Side-chain changes in an antibody Fv against a Waltera sugar epimerase/dehydratase

A surface of loops and helix edges, rich in acidic side chains but interrupted by basic and nonpolar ones, asks a binder to satisfy opposite charges and exposed backbone groups at close quarters. This was the problem posed to an antibody Fv by a nucleoside-diphosphate sugar epimerase/dehydratase from Waltera. All structures and outcomes were computed rather than measured, and real binding may differ.

Target sequence: MYNGVYTIEQYAYMHDTLMKWLKNKINGKSLGQRLLEMDISKVAIYGANELGKMVYNDIKESDVRVECFVDKNADKYSSSAEEIPVIKPSEISLLEKESYVLITPEYYFYEILTDLREKGITQERIISLAMIV

Starting heavy and light chains: VH: DVQLQESGPSLVKPSQTLSLTCSVTGDSITKYQSSWIRKFPGNRLEYMGYVSGSGKTFYNPSLKSRISITRDTSKNQYYLDLNSVTTEDTATYYCANRKPYYWGQGTLVTVSA VL: DIVLTQSPATLSVTPGNSVSLSCRASQSVYGQLHWYQQKSHESPRLLIKYATELVSGIPSRFSGSGSGTDFTLSINSVETEDFGMYFCQQDRTDLYTFGGGTKLEIK

In silico complex, binder last:
């Protein structure tokens, strides 16, 4: 995902999500506050690149616990994600049962959702960045 | 700026329930974890538990069923009840907010016959 | 439970000198370790969050380092206002735990 080559439609979806997020931040509403309003207190962030780290930095200042990042390139990010662990999708069963998975690469949401469901994560525990902006 | 203030009795008899109030100003307790922490003589700190912004609770297993943390969001207050106290519960009790980054001034509670 | 062991228990220093305080965790807390100062008759004050992030308003002579199980709080050129107790705290798990503290006192 993270090499930045998207269709026009993909860029439009990402732009809309990022603009909503920016508007929320300007109005003093954090992603953590949105998660707590949805009764979500623990997450793993799928995607450990720049967007995922920015999402983490927003959420970590709230009482939402960020358990880890999930990224298929976890070995490349482990030295740069020192505050919390980075795990591979194959390790997703290590998550606490109450944790939600927050998918940040929105265009790949259904592909990632399908993979996570095959690995035992119920659909109710899987959300996207677009759903919380 | 968030401010927290503990209130309640300074002396409690053994076997009674220790009850404390934390009054919070400057922000809503529905946004953050509301915690109780105590400091024993000798400077040992013990995290007792929290009530989350959504009302969920977590309690230190060492306190088992003796502890209850509740809240009143309309008063922006939350409460500690610790049942069946002994002299070993003598400590300074702090309310705290946000993991717990911000602390009240603390109130000394002595458990003595 | 994650046990945090602080050393030394007491550290005597002449103002102007630099010191380092140690906190060791019984298992990895990654970077989820925080440092507090508590002066006599005061509540704890947060100095460093996430092992290395200096809190706004805290003097730059304070710094934190480490990850995993070994952490250090450093005070460059100790001032008289810095004497008191220092605690580390982890929030990797729901049961937050504190170290036993290091007392920083005048030599």
């Amino acid at each position: 995902m993270y090499n930045g080559v998207y269709t026009i439609e993909q860029y439009a979806y990402m732009h809309d999500t990022l603009m909503k997020w920016l508007k929320n931040k300007i109005n003093g509403k954090s992603l953590g506050q949105r998660l707590l309003e949805m009764d979500i207190s623990k997450v793993a962030i799928y995607g450990a690149n720049e967007l995922g780290k920015m999402v983490y930095n927003d959420i970590k200042e709230s009482d939402v616990r960020v358990e880890c990042f999930v990224d298929k390139n976890a070995d490349k990010y482990s030295s740069s994600a020192e505050e919390i662990p980075v795990i591979k999708p194959s390790e997703i069963s290590l998550l606490e049962k109450e944790s939600y998975v927050l998918i940040t690469p929105e265009y790949y949401f259904y592909e990632i959702l399908t993979d996570l469901r095959e690995k035992g994560i119920t659909q109710e525990r899987i959300i996207s960045l677009a759903m919380i902006v | 700026d968030v401010q927290l203030q503990e209130s309640g009795p300074s002396l409690v008899k053994p076997s009674q329930t220790l009850s404390l109030t934390c009054s919070v100003t400057g922000d809503s307790i529905t946004k953050y974890q509301s915690s109780w922490i105590r400091k024993f003589p000798g400077n040992r700190l013990e995290y007792m538990g929290y009530v989350s912004g959504s009302g969920k609770t977590f309690y230190n297993p060492s306190l088992k069923s003796r502890i209850s943390i509740t809240r009143d969001t309309s008063k922006n207050q939350y409460y500690l009840d610790l049942n069946s106290v002994t002299t070993e519960d003598t400590a300074t009790y702090y309310c705290a907010n946000r993991k717990p980054y911000y602390w009240g001034q603390g109130t000394l509670v002595t458990v003595s016959a | 439970d994650i046990v945090l062991t602080q050393s030394p228990a007491t550290l005597s220093v002449t103002p102007g000198n630099s010191v380092s305080l140690s906190c060791r965790a019984s298992q990895s807390v990654y970077g989820q370790l925080h440092w507090y100062q508590q002066k006599s008759h005061e509540s704890p004050r947060l100095l460093i969050k996430y092992a290395t992030e200096l809190v706004s308003g805290i003097p730059s002579r304070f710094s934190g380092s480490g990850s995993g199980t070994d952490f250090t709080l450093s005070i460059n050129s100790v001032e008289t206002e810095d004497f008191g107790m220092y605690f580390c705290q982890q929030d990797r798990t729901d049961l937050y735990t504190f170290g036993g503290g290091t007392k920083l006192e005048i030599k």

Numbering ran sequentially along each chain. At the start, the heavy chain met target Asp39 and the stretch from Lys60 to Asp63. The light chain shared Lys60 and Glu61 and extended toward target Arg65 and the loop from Glu83 to Pro85.

In round 1, heavy R98K with light E53R/R92Y was predicted to perform far worse than the starting design. Heavy Arg98 and light Arg92 had hydrogen-bonded to the backbones of target Glu61 and Glu67, respectively, and light Glu53 had paired with target Lys60. The variant could not be placed reliably, so no single replacement could be blamed.

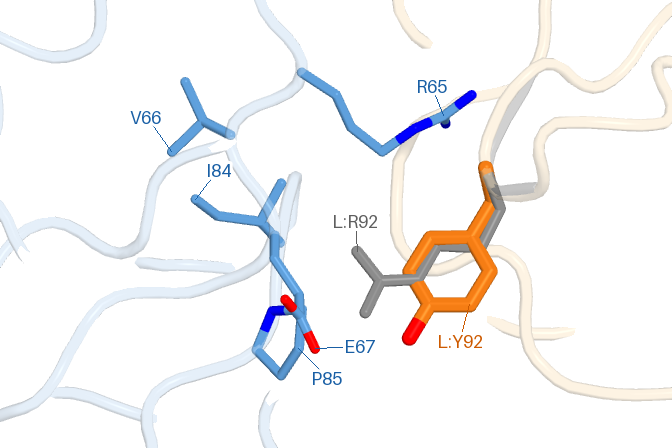
Light R92Y is overlaid on the earlier pose near target Arg65, Glu67 and Pro85, with the old side chain gray, the new one orange and the target blue. Throughout, dashed lines are the polar contacts of just the one model drawn; only those that persist from model to model count as bonds in the text.

In round 2, heavy G53H/P100L with light G31K seemed to help predicted binding. Heavy His53 packed against target Leu36 and hydrogen-bonded to its backbone, where glycine had made no steady contact. Light Lys31 kept a backbone bond to target Glu83 and added packing there, while heavy Leu100 had no lasting target contact. Filling the glycine sites may have outweighed contacts lost nearby, although none of the three replacements was isolated. All were carried forward.

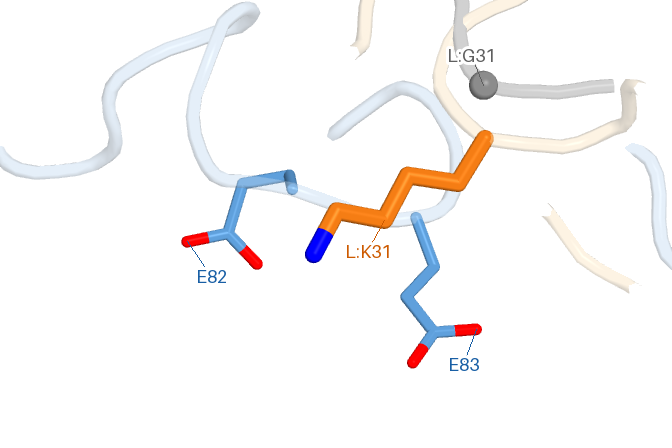
Light G31K is shown beside target Glu82 and Glu83.

Round 3, light K31E/Y50S, amounted to a large downgrade in modelled binding. Light Lys31 had rested against target Glu83, and light Tyr50 had lain against target Lys60 while bonding to its backbone. No dependable complex emerged. An acid facing an acidic loop and the loss of the ring were both plausible causes.

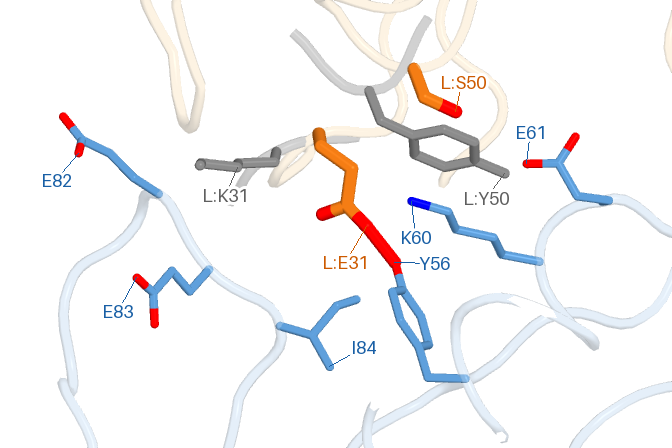
Light K31E/Y50S is shown with target Tyr56, Lys60, Glu82 and Glu83.

The round 4 variant, light Y50Q, was computed to be strongly affinity-lowering. Glutamine only grazed target Tyr56 and Glu83, giving up the tyrosine's packing and hydrogen bond at target Lys60. This lone replacement suggested that a flexible polar chain could not stand in for a flat ring against the lysine's hydrocarbon stem.

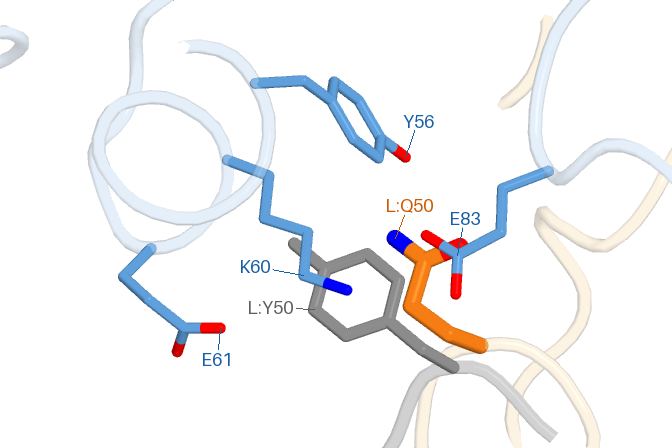
Light Y50Q is shown among target Tyr56, Lys60, Glu61 and Glu83.

In round 5, the affinity of heavy Q33L/Y101R was estimated to be higher than that of the best design so far. Heavy Leu33 preserved the glutamine's contacts with target Asp63 and also nestled against target Leu36 and Ser41, while heavy Arg98 gained a backbone bond to Asp63. Heavy Arg101 made no steady contact, so nonpolar packing by the leucine was the likelier, though unproven, explanation. Both replacements were kept.

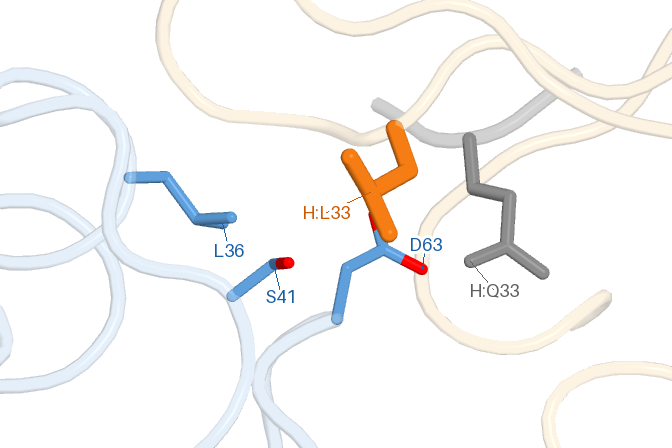
Heavy Q33L is shown with target Leu36, Ser41 and Asp63.

In round 6, heavy S54T with light E53D/T93P was predicted to fare far worse. Heavy Thr54 still bonded to target Asp39, and light Pro93, like the threonine, only brushed target Arg65. The shorter light Asp53 lost the salt bridge to target Lys60, and heavy Arg98 lost its bonds to target Glu61 and Asp63. The contacts did not reveal which replacement mattered.

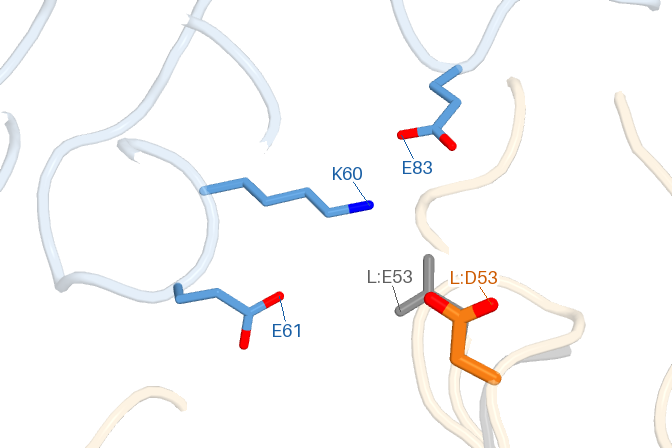
Light E53D is shown near target Lys60, Glu61 and Glu83.

In round 7, light R92L appeared to hurt predicted binding severely. Leucine retained the main-chain bond to target Arg65 but lost the arginine's bond to the target Glu67 backbone and its packing against target Pro85. Farther away, heavy Lys56 lost its salt bridge to target Asp39. Light position 92 apparently needed a long side chain able to donate hydrogen bonds.

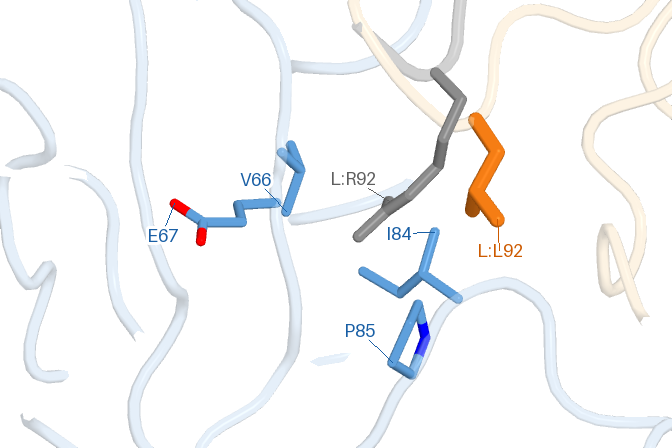
Light R92L is shown with target Val66, Glu67, Ile84 and Pro85.

Round 8, heavy T30V with light Y50H, was about neutral for modelled binding and was not adopted. Light His50 reproduced the tyrosine's packing and hydrogen bond at target Lys60, consistent with a preference for a polar aromatic ring. Heavy Val30 leaned on target Glu37, where threonine had only skimmed target Leu36, but heavy Arg98 and Lys99 shed contacts.

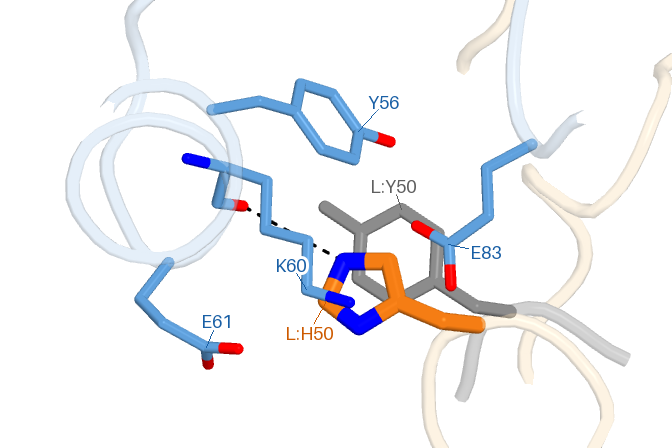
Light Y50H is shown among target Tyr56, Lys60, Glu61 and Glu83.

The round 9 variant, heavy H53I/S54R with light R92W, was computed to be sharply affinity-lowering. Heavy Ile53 traded hydrogen bonds to the target Leu36 and Glu37 backbones for packing. Heavy Arg54 bonded to the Glu37 backbone instead of target Asp39. Light Trp92 covered target Pro85 but missed Glu67, hinting that bulk could not replace a well-placed donor, though the effects were not separable.

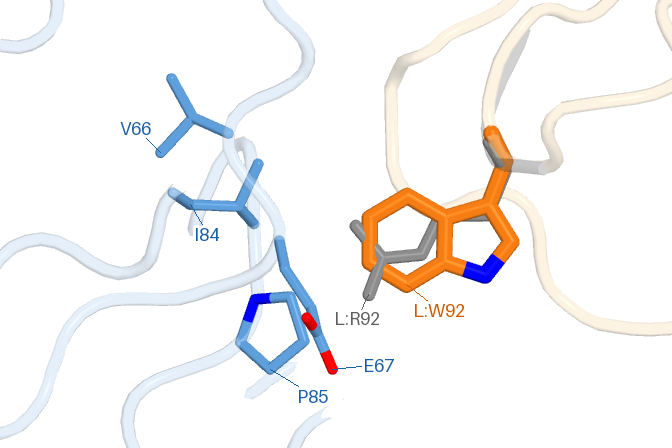
Light R92W is shown with target Val66, Glu67, Ile84 and Pro85.

In round 10, the affinity of heavy L33S with light D91S was estimated to be far lower. Heavy Ser33 held the backbone bond to target Asp63 but none of the leucine's packing. Light position 91 remained at the fringe of target Arg65, so the loss of nonpolar bulk on the heavy chain seemed the more probable cause.

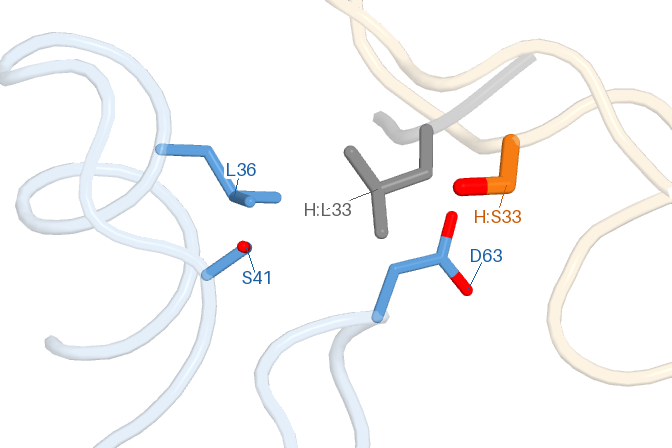
Heavy L33S is shown with target Leu36, Ser41 and Asp63.

In round 11, heavy K99F with light R92Y/D94Y was predicted to perform far worse than the best design so far. Heavy Lys99 had bonded to the target Lys60 and Val64 backbones, light Arg92 to that of Glu67, and light Asp94 had formed salt bridges with target Lys42 and Arg65. Aromatic rings presumably suited these polar partners poorly, but the variant's placement was too uncertain to confirm this.

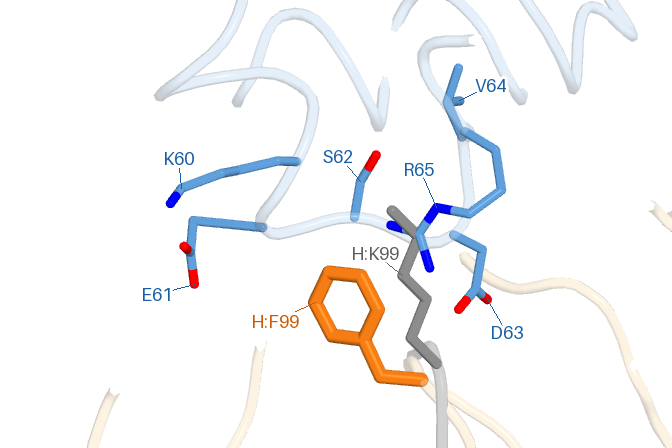
Heavy K99F is shown along target Lys60 through Arg65.

In round 12, light D91T seemed to help predicted binding and was retained. Threonine, like aspartate, scarcely reached target Arg65, so direct contact did not explain the gain. Light Gln32, however, acquired hydrogen bonds to target Tyr56 and the Glu83 backbone, suggesting an indirect effect on the neighbouring binder loop.

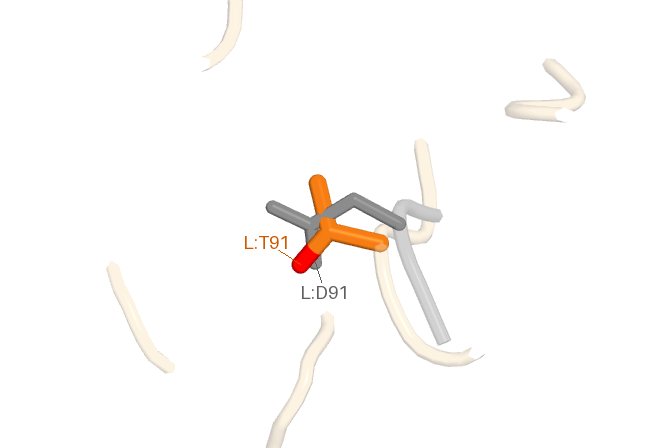
Light D91T is shown with no target residue close enough to be drawn.

Round 13, heavy L33R/H53Y, was a large downgrade in expected binding. Heavy Arg33 stayed on target Asp63 but lost the packing against target Leu36 and Ser41, and formed no salt bridge in return. Heavy Tyr53 lay against Leu36 without the histidine's bonds to the target backbone. Either loss could have contributed.

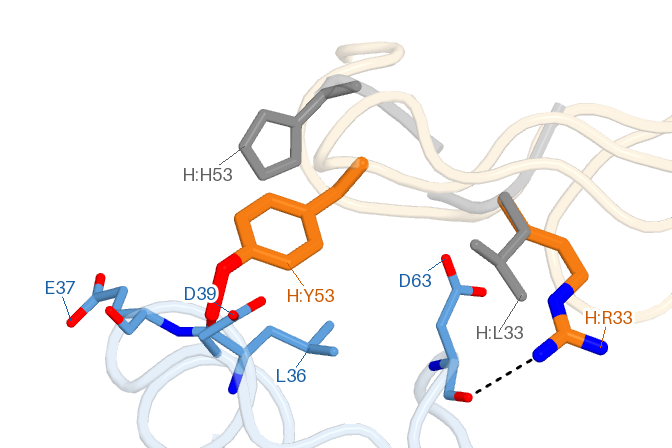
Heavy L33R/H53Y is shown near target Leu36, Glu37, Asp39 and Asp63, with the old binder laid onto the new pose.

The round 14 variant, heavy S52N with light K31N/Y50D, was computed to lower affinity greatly. Heavy Ser52 had bonded to target Asp39, light Lys31 had by then formed a salt bridge with target Glu82, and light Tyr50 had covered target Lys60. No trustworthy pose resulted. Removal of the ring was a likely contributor, given round 4.

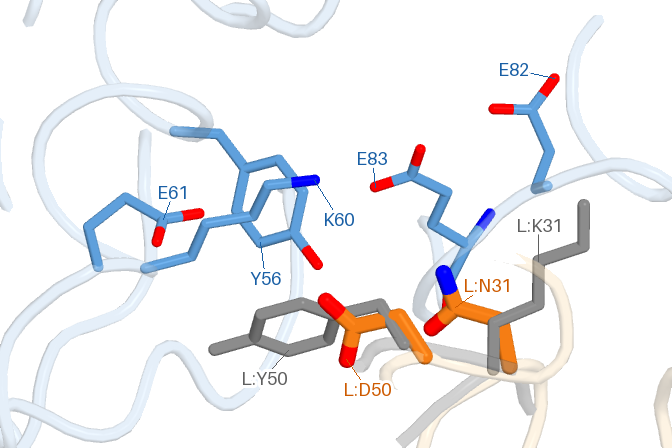
Light K31N/Y50D is shown with target Tyr56, Lys60, Glu82 and Glu83.

In round 15, the affinity of heavy S54A with light E53N was estimated to be close to that of the best design so far, which stayed in place. Heavy Ala54 exchanged a hydrogen bond to target Asp39 for packing, while heavy Lys56 gained a bond to that residue's backbone. Light Asn53 gave up the salt bridge to target Lys60 but also removed a charge near target Glu61 and Glu83, so the effects may have cancelled.

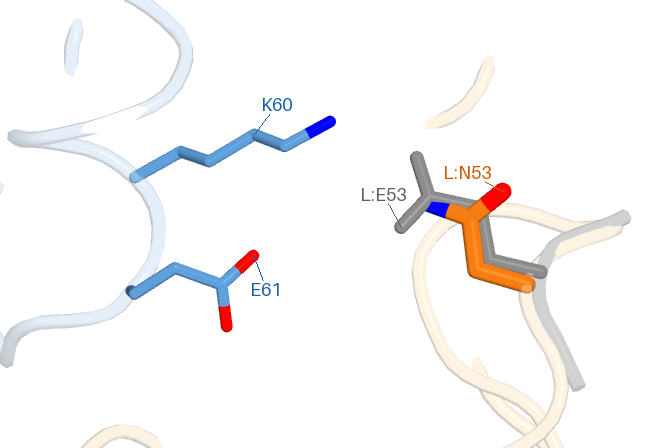
Light E53N is shown beside target Lys60 and Glu61.

The best design overall came from round 12. It carried heavy Q33L/G53H/P100L/Y101R and light G31K/D91T, and was predicted to bind far better than the start.

Final sequences: VH: DVQLQESGPSLVKPSQTLSLTCSVTGDSITKYLSSWIRKFPGNRLEYMGYVSHSGKTFYNPSLKSRISITRDTSKNQYYLDLNSVTTEDTATYYCANRKLRYWGQGTLVTVSA VL: DIVLTQSPATLSVTPGNSVSLSCRASQSVYKQLHWYQQKSHESPRLLIKYATELVSGIPSRFSGSGSGTDFTLSINSVETEDFGMYFCQQTRTDLYTFGGGTKLEIK

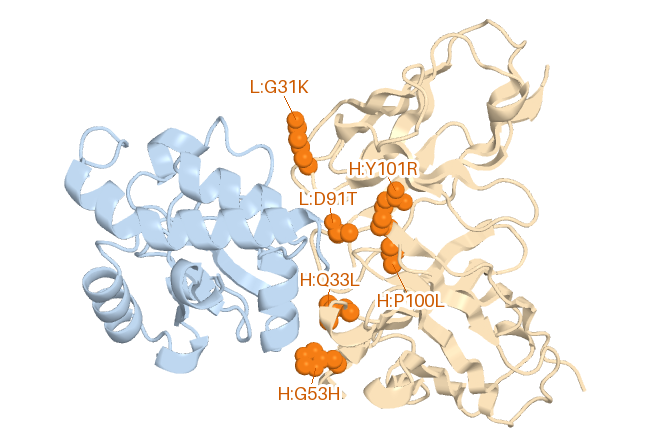
The final complex is shown with the target pale blue, the binder pale orange and side chains that differ from the start as orange spheres.

Taken together, the predictions favored hydrogen-bond donors facing the target's exposed backbone: histidine at heavy 53, arginine at heavy 98, lysine at heavy 99 and, most clearly, arginine at light 92. They also favored a polar aromatic ring at light 50 against target Lys60, leucine at heavy 33 beside target Leu36, lysine at light 31 facing the acidic loop, and threonine over aspartate at light 91. Salt bridges from heavy Lys56 and light Lys49 and Asp94 persisted, whereas heavy 54 and light 53 tolerated a joint change to alanine and asparagine. The choices to avoid were removing the ring at light 50, putting a hydrophobic or aromatic residue at light 92 and, on evidence from combined replacements only, making heavy 33 small or charged.